Tuning a minibinder against a bacterial peptidoglycan binding-like domain-containing protein

Target sequence: MKQSELKLVQSALKSKGYYSGGVDGLSGPKTRAAVHQFLSDNSGQLSAEHWTDWNNARKRVAALQLLALHNQLDVGPVDGLHGPQTESAATLLQQLLTQGAIARQFSDITPVRENPHQFPLENEAELNAFYGQPGSIELVRVECPWLLRLDWDLSTTTRMIAIHEKLSDSLVKVLDEVYQHYGDAGIQQHGLNRYGGSYNHRKKRGSATAWSTHAWGIAIDWFPSQNKLSWRSDRASLADPALDFWWQSWEREGWLSLGRSEDRDWMHVQAAKR

Starting binder, 72 residues: MRRVRREEDLFPDEANAEQDIAFLLGKEPLAIYRRLKAQGLFSSPAEFYRANRALGSSTEAAYLAYFRRKKQ

Backbone model:
Amino acid sequence: MKQSELKLVQSALKSKGYYSGGVDGLSGPKTRAAVHQFLSDNSGQLSAEHWTDWNNARKRVAALQLLALHNQLDVGPVDGLHGPQTESAATLLQQLLTQGAIARQFSDITPVRENPHQFPLENEAELNAFYGQPGSIELVRVECPWLLRLDWDLSTTTRMIAIHEKLSDSLVKVLDEVYQHYGDAGIQQHGLNRYGGSYNHRKKRGSATAWSTHAWGIAIDWFPSQNKLSWRSDRASLADPALDFWWQSWEREGWLSLGRSEDRDWMHVQAAKR
Amino acid sequence: MRRVRREEDLFPDEANAEQDIAFLLGKEPLAIYRRLKAQGLFSSPAEFYRANRALGSSTEAAYLAYFRRKKQ
């Protein structure tokens, strides 16, 4: 059992009135007594009548399993045997007890699949045909309803987003819907005012030949510091269910979230299909 | 107030040019802009913007060559 898992057991048993000691992740006499009493009071939920013969390590694992079971998490038998199912349940239990909610799995995310503006596939030929070539595209500045801060320099601010001229009406519509839904407080709470960039005439990271979609002025990065390239939905801040309206506002207009479609690069949204 | 502004209006105030370069082009082009402006290689932020559009993500040496060619 990890020290963090034992801290979780101690904290939960303290809240239930079984444990009065420090939440230190160390198994002392008070922790052993609390675990024993908790198992005893719930012995009908244990997988064996002889649980009192289990060593202290096995009893601690059984307490963790029982806490997970009491929080409606799947643990299989409450037998004090630490396996993959117990590891998964402990992770979910920790999220529930420290954050008040279990993080949604990526498999539960269903992007809106619409393309009302017939945005092209992400390949150079189709992007060039629809938008023009990198370096010769026409950019405009779209006014954002809220103040943007550079995520790498928070003292630098603007309300203007540079984007391909063909996307101006769609971007205005998305930003207006987002602002109406979240307001200034929601925008700040979710870091939607943390700007990463839009136009960038460069190749994709790790490629010598493929242009970034930013090179056509059709992609925008949002809140990069909390949505780094390799981060998945269990870590990226924009994967939170509270941001479903944010992503759906883009998706209804035909923009693609790489986070929602591929569980990576959650900062990135683009007006091109994959 | 207009919600969409044309490209020719990208630098309405030279006092804000670095902020505009940062938001339009990003961190690395801003650093190059500052160094080359200090050397007197261009007279306006719009000139640097056009060089970035032509060269893309390039080295400082590439921008130096671009501006030196333009002066000839």
């Amino acid at each position: 059992m990890k020290q963090s898992e034992l801290k979780l057991v101690q904290s939960a048993l303290k809240s239930k009135g079984y444990y009065s000691g420090g939440v230190d992740g160390l198994s002392g006499p008070k922790t052993r007594a609390a675990v024993h009493q908790f198992l005893s009071d719930n012995s009908g939920q244990l997988s064996a009548e002889h649980w009192t013969d289990w060593n202290n390590a096995r009893k601690r694992v059984a307490a963790l399993q029982l806490l997970a079971l009491h929080n409606q998490l799947d643990v299989g038998p409450v037998d004090g045997l630490h396996g993959p199912q117990t590891e998964s349940a402990a992770t979910l239990l920790q999220q529930l007890l420290t954050q008040g909610a279990i993080a949604r799995q990526f498999s539960d995310i269903t992007p809106v699949r619409e393309n009302p503006h017939q945005f092209p596939l992400e390949n150079e030929a189709e992007l060039n045909a629809f938008y023009g070539q990198p370096g010769s595209i026409e950019l405009v500045r779209v006014e954002c309803p809220w103040l943007l801060r550079l995520d790498w320099d928070l003292s630098t601010t603007t309300r203007m987003i540079a984007i391909h001229e063909k996307l101006s009406d769609s971007l205005v519509k998305v930003l207006d819907e987002v602002y109406q839904h979240y307001g200034d407080a929601g925008i700040q709470q979710h870091g939607l005012n943390r700007y990463g960039g839009s136009y960038n005439h460069r190749k994709k990271r790790g490629s010598a030949t493929a242009w970034s979609t930013h090179a056509w002025g059709i992609a925008i990065d949002w809140f990069p510091s909390q949505n780094k390239l390799s981060w998945r939905s269990d870590r990226a801040s924009l994967a939170d269910p509270a941001l479903d309206f944010w992503w759906q506002s883009w998706e209804r207009e035909g923009w693609l979230s790489l986070g929602r479609s591929e569980d990576r690069d959650w900062m990135h949204v683009q007006a091109a299909k994959r | 107030m207009r919600r969409v502004r044309r490209e020719e209006d990208l630098f309405p105030d030279e006092a804000n040019a670095e902020q505009d370069i940062a938001f339009l082009l990003g961190k690395e082009p801003l650093a190059i802009y500052r160094r080359l402006k200090a050397q007197g290689l261009f007279s306006s932020p719009a000139e640097f913007y056009r060089a970035n559009r032509a060269l893309g993500s390039s080295t400082e040496a590439a921008y130096l060559a671009y501006f030196r060619r333009k002066k000839q």

The binder's N-terminal loop runs along the target strand carrying R141 and E143. Its first helix sets F23 among target L150, T156, T157, T158 and Y195, its second reaches target W152, and its third meets target I137, Y199 and H201. All structures and binding effects here come from a computer model, with nothing measured. Each variant changes the binder and is compared with the parent, the best design up to that point.

1. L30M and R53Y. L30 grazes target W152, while R53 in helix 3 hydrogen-bonds to target Y199, H201 and the I137 backbone. The modelled interface deteriorates sharply, and the binder has no reliable placement. Tyrosine probably cannot reproduce arginine's reach and multiple hydrogen-bond donors, though L30M may contribute.

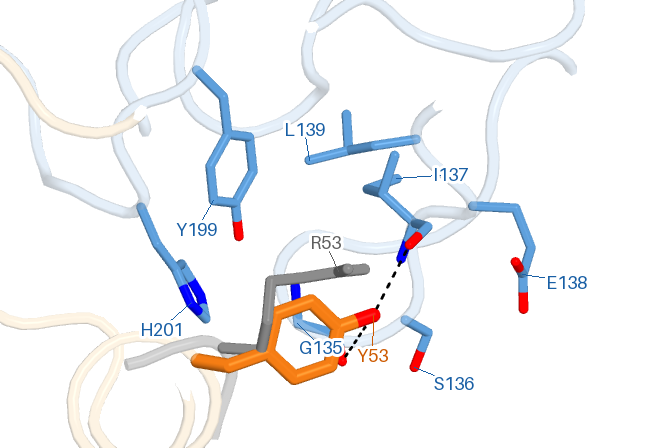
R53Y near target I137, Y199 and H201, with the old side chain gray, the new one orange and target residues blue. Here and below, any dashes link polar atoms that lie close in one sampled model; the discussion ignores those that don't recur across predictions.

2. E7K and K27M. E7 lies lightly against target E138 and L139, and K27 in helix 2 rests on target W152. Here the modelled interface deteriorates badly, leaving the binding mode uncertain. Methionine may forfeit an attraction between lysine's charge and the tryptophan ring, but the charge reversal at position 7 could also matter.

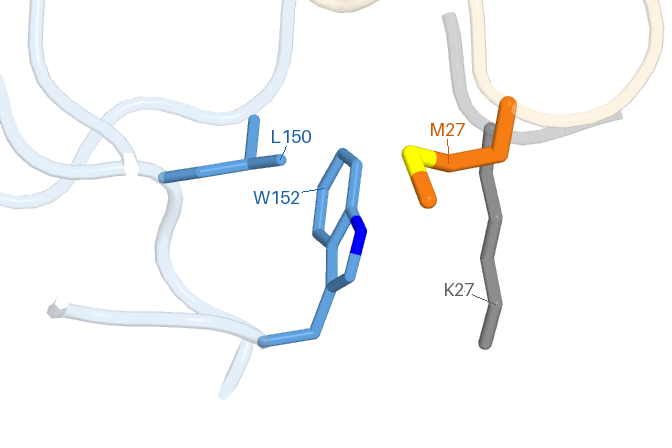
K27M beside target L150 and W152.

3. R3Y and L55I. R3, in the N-terminal loop, hydrogen-bonds to the target E143 backbone and forms a salt bridge with target D176. L55 just brushes target H201. The modelled interface deteriorates, with no dependable pose to inspect. Tyrosine cannot keep the salt bridge, and branched isoleucine may strain the loop after helix 3.

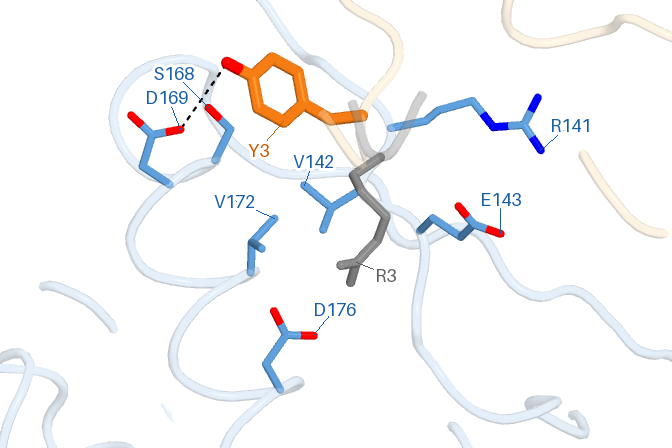
R3Y near target E143, V172 and D176.

4. R5L and G56A. R5 pairs its backbone with target R141 and leans on target M160, while G56 sits at the edge of target H201. This pair makes the modelled interface deteriorate. The placement is uncertain, so contacts cannot show which loop change is responsible.

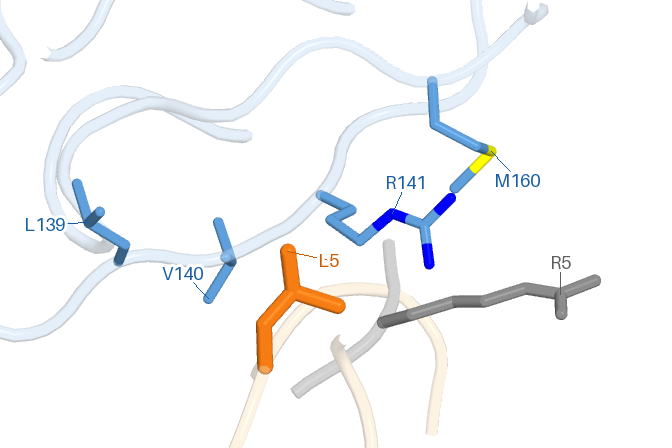
R5L near target R141 and M160, with the variant laid onto the earlier design's pose.

5. Q19R and G56S. Q19 in helix 1 lies against target T156, and G56 has only its faint contact with target H201. The modelled interface improves greatly, making this the parent. R19 stays on T156, and S56 skims target K203 and W211. Binder A22 gains target L150 and binder L24 pairs backbones with target Y199, although binder L10 and D20 lose their contacts with target R141. Better seating of helix 1 may explain the gain.

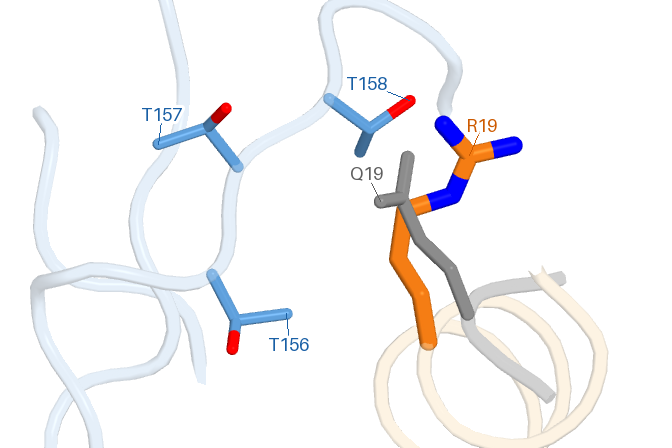
Q19R beside target T156, T157 and T158.

6. Y49I and R53Y. Both helix 3 residues rest on target Y199, and R53 also hydrogen-bonds to target H201 and the backbones of target G135 and I137. The modelled interface deteriorates steeply and no trustworthy pose emerges. Disturbing both neighbours of Y199 while removing arginine's donors is a plausible cause.

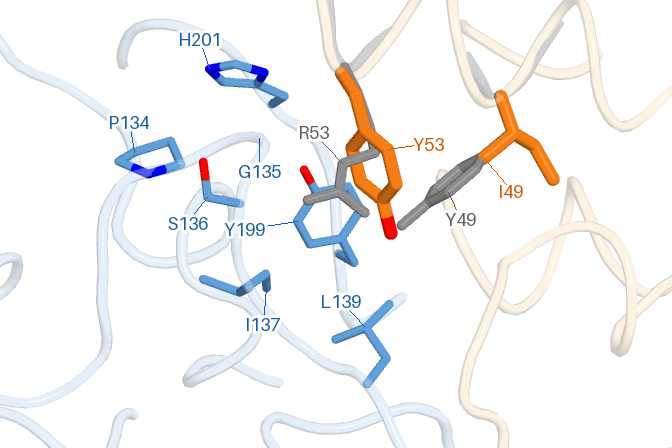
R53Y and Y49I near target G135, I137, L139 and Y199.

7. M1Q and R53Y. M1 contacts target V142 and S168, and R53 ties helix 3 to the target's G135 to I137 loop. Again the modelled interface deteriorates sharply, without a reliable pose. R53Y has now fared badly alongside different partners, which makes it the likely culprit, though it is never tested alone.

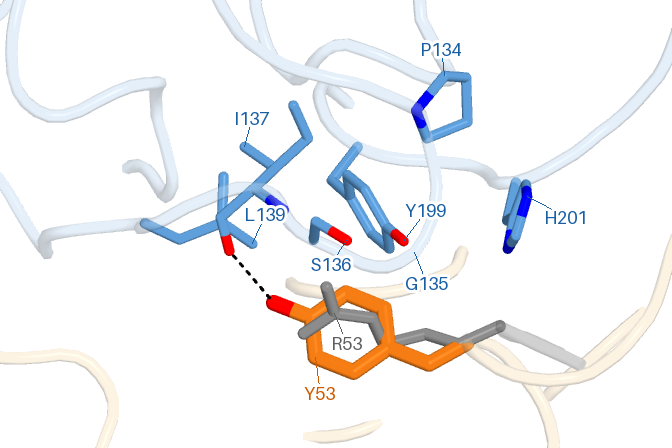
R53Y near target G135, I137, Y199 and H201.

8. D9E and S56G. D9 is in marginal contact with target R141, as is S56 with target K203 and W211. The modelled interface deteriorates. E9 makes a backbone hydrogen bond to R141, but the binder shifts, losing the A22 and L24 contacts gained in variant 5. This hints that serine helps maintain that seating, although D9E could also cause the shift.

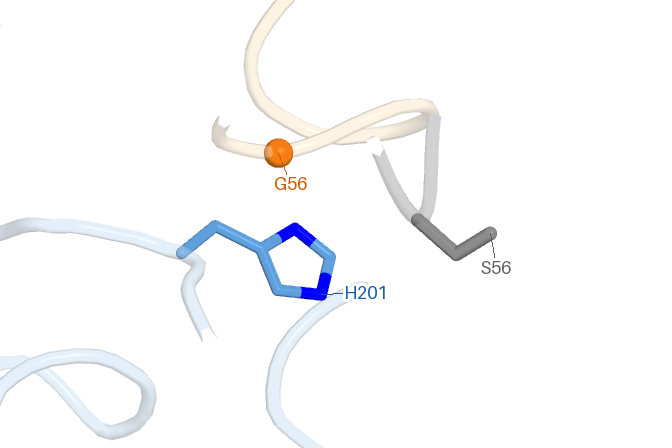
S56G near target H201, with the old binder laid onto the new pose.

9. M1L and R19Y. M1 sits on target V142 and S168, and R19 on target T156. The result is a modelled interface that deteriorates severely, with the binder's position unresolved. A rigid ring may suit this threonine-rich loop less well than a long, flexible polar chain, but M1L cannot be ruled out.

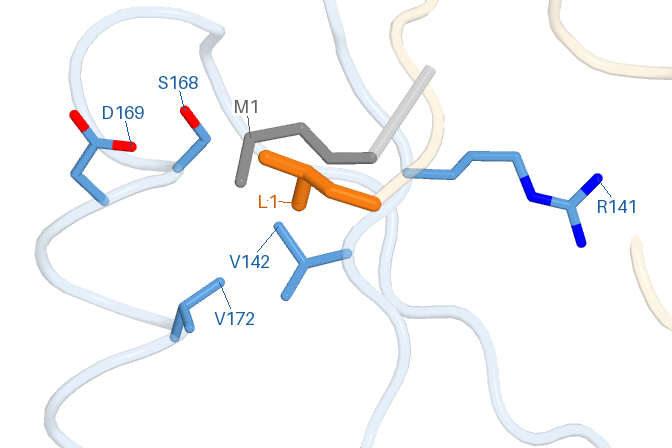
M1L near target V142, S168 and V172.

10. K27P and L30A. Both helix 2 residues face target W152, K27 closely and L30 loosely. The modelled interface deteriorates heavily and yields no credible pose. Both replacements leave less side chain to cover the tryptophan, and proline may also distort the local backbone.

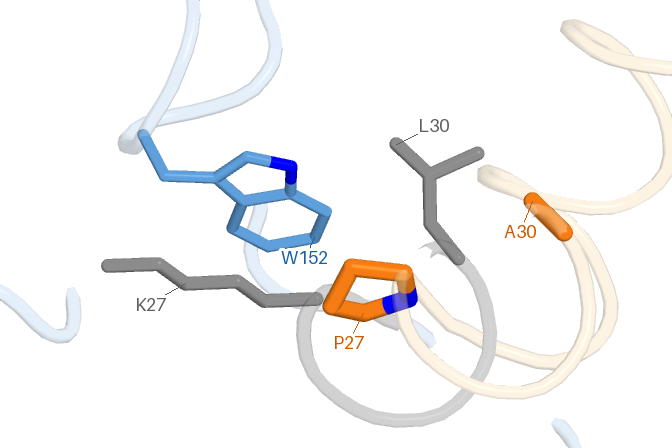
K27P and L30A beside target W152.

11. Y49F and R53T. The old residues both contact target Y199, with R53 also reaching the backbones of target G135 and I137. The modelled interface deteriorates. F49 keeps Y199 and adds target L139, and T53 keeps Y199 and the backbone bond to target H201. The bonds to G135 and I137 disappear, however, suggesting that threonine is too short for arginine's job.

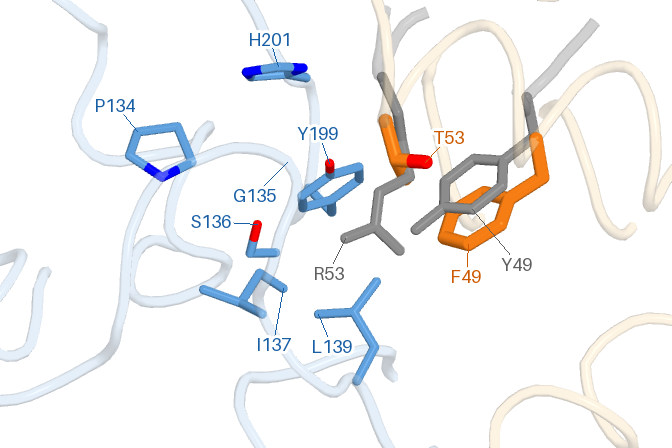
R53T and Y49F near target G135, I137, L139 and Y199.

12. R3E and L25F. In this parent, R3 contacts target V140 and forms a salt bridge with target E165, while L25 in helix 1 rests on target Y199. The modelled interface improves, and both changes carry forward. E3 has no stable target contact, whereas F25 covers target Y199 and N200. Binder D9 and L10 engage target R141, and binder Y49 reaches target L139. The broader aromatic surface is the likelier source of the gain, though it is not isolated.

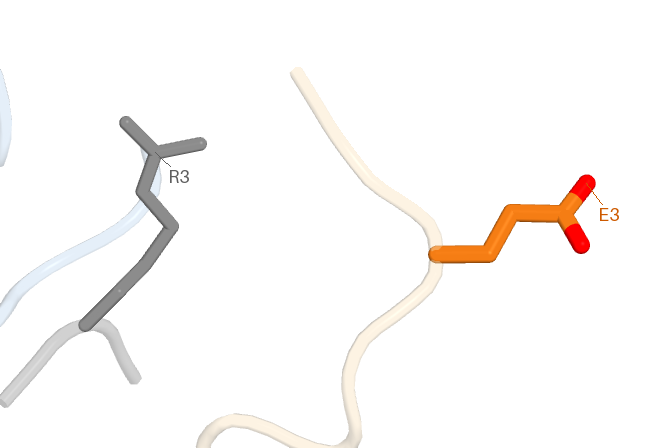
R3E with the old binder laid onto the new pose and no target residue close enough to draw.

13. D9N and L30Y. D9 makes a backbone hydrogen bond to target R141, and L30 only grazes target W152. With these changes the modelled interface improves, giving a new parent. N9 hardly meets R141, but Y30 settles against W152. Binder R19 also bonds to the target T157 backbone, and binder E28 forms a salt bridge with target R205. Tyrosine's larger ring probably fills space beside the tryptophan that leucine left open.

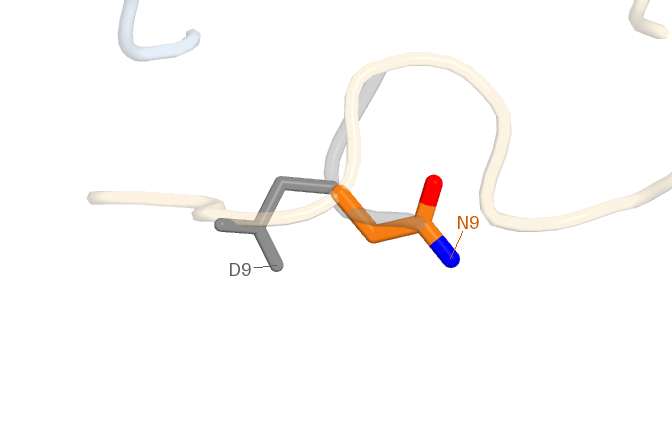
D9N, with no target residue close enough to draw.

14. D20H and E28M. D20 in helix 1 now forms a salt bridge with target R141, and E28 in helix 2 has one with target R205. The modelled interface deteriorates. H20 keeps only a faint contact with R141, and M28 has no lasting partner. Losing both charge pairs apparently outweighs a new one between binder R2 and target D176.

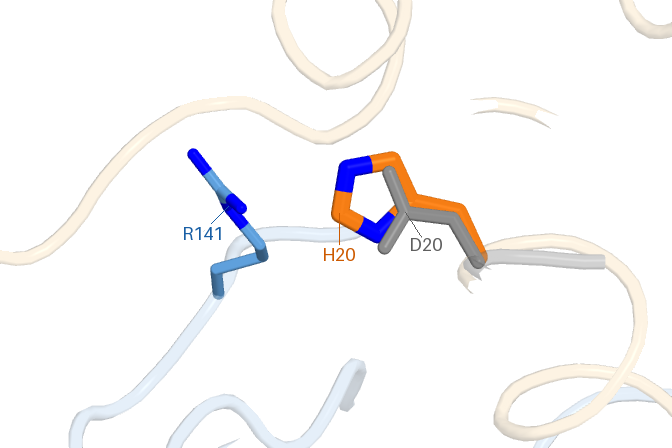
D20H beside target R141.

15. R5E and L10F. In the N-terminal loop, R5 brushes target R141 and L10 lies on target L139 and R141. The modelled interface deteriorates. Yet E5 gains a salt bridge and backbone pairing with R141, and F10 adds target V140. Binder P12 leaves R141 and binder E28 loses target R205, so the local gains may come at a cost elsewhere, but the contacts do not clearly explain the result.

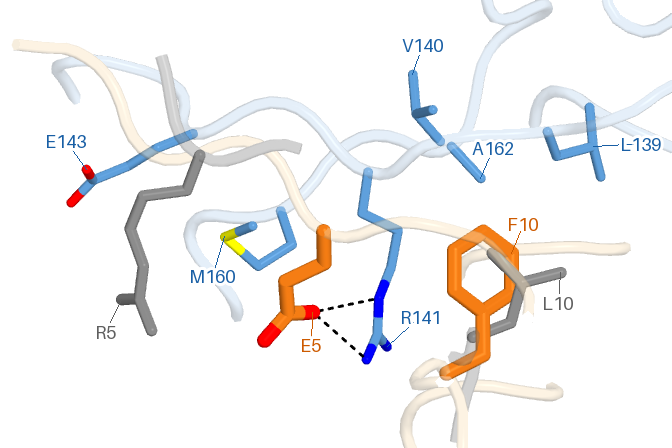
L10F and R5E near target L139, V140, R141 and M160.

16. R19N and L24R. R19 contacts target T156 and T158 and bonds to the target T157 backbone, despite lying near the like charge of target R141. L24 rests on target Y199 and pairs backbones with target S198 and Y199. The modelled interface deteriorates sharply. N19 retains only T156, while R24 preserves the old contacts and adds target A162. Asparagine's short reach is a likely cause, and placing a charge in leucine's snug position may add to it.

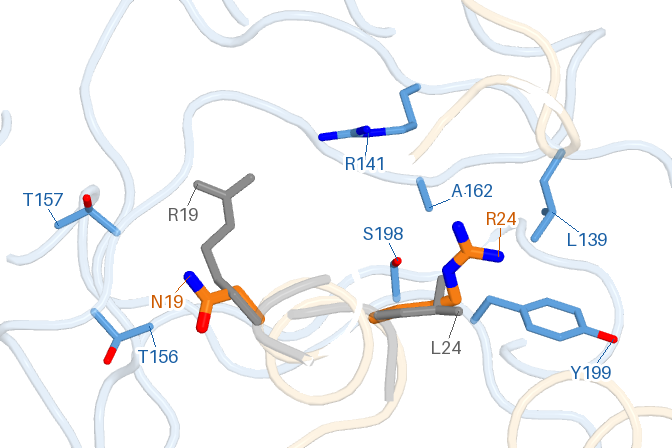
L24R and R19N near target T156, T157, A162, S198 and Y199.

17. F23Y and S58F. F23 nestles among target L148, R149, L150, T156, T157, T158 and Y195. S58, after helix 3, skirts target N200, H201 and R202. The modelled interface deteriorates greatly, and no convincing pose remains. The enclosed pocket may have no room or partner for a hydroxyl, though the bulky F58 could also interfere.

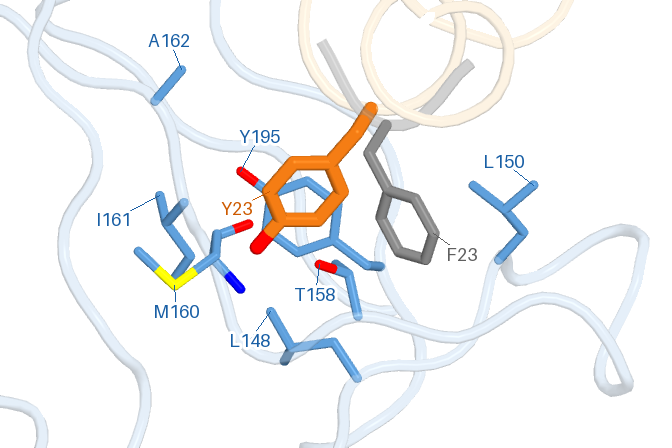
F23Y near target L148, L150, T158 and Y195, with the variant laid onto the earlier design's pose.

The best design overall is variant 13, carrying R3E, D9N, Q19R, L25F, L30Y and G56S. Its modelled interface is greatly improved over the start and is predicted with confidence.

Final sequence: MREVRREENLFPDEANAERDIAFLFGKEPYAIYRRLKAQGLFSSPAEFYRANRALSSSTEAAYLAYFRRKKQ

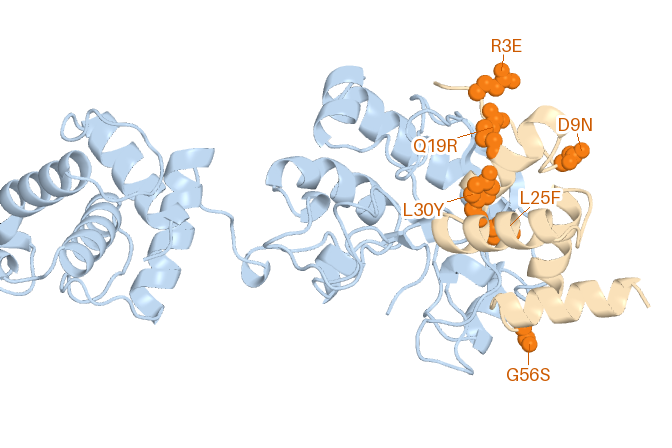
The final complex, with the target pale blue, the binder pale orange and side chains that differ from the start as orange spheres.

Because every variant pairs two changes, preferences at single positions remain inferences. The predictions favor a binder with phenylalanine at 23 in the pocket by target L150 and Y195, and hydrophobic L24, F25 and Y49 around target Y199, with L24 also pairing backbones there. They favor binder K27 and an aromatic residue at 30 against target W152. Long arginines at binder 19 and 53 reach the target backbone at T157 and at G135 and I137, while acids at binder 20 and 28 complement target R141 and R205. Serine at binder 56 appears preferable to glycine.

The same predictions argue against shorter or aromatic replacements for those two arginines, removing the two acids, stripping cover from target W152, or adding a hydroxyl at binder 23. Extra contacts from the binder's N-terminal loop appear in several poorer variants, so they seem a weak trade for contacts made by the helices.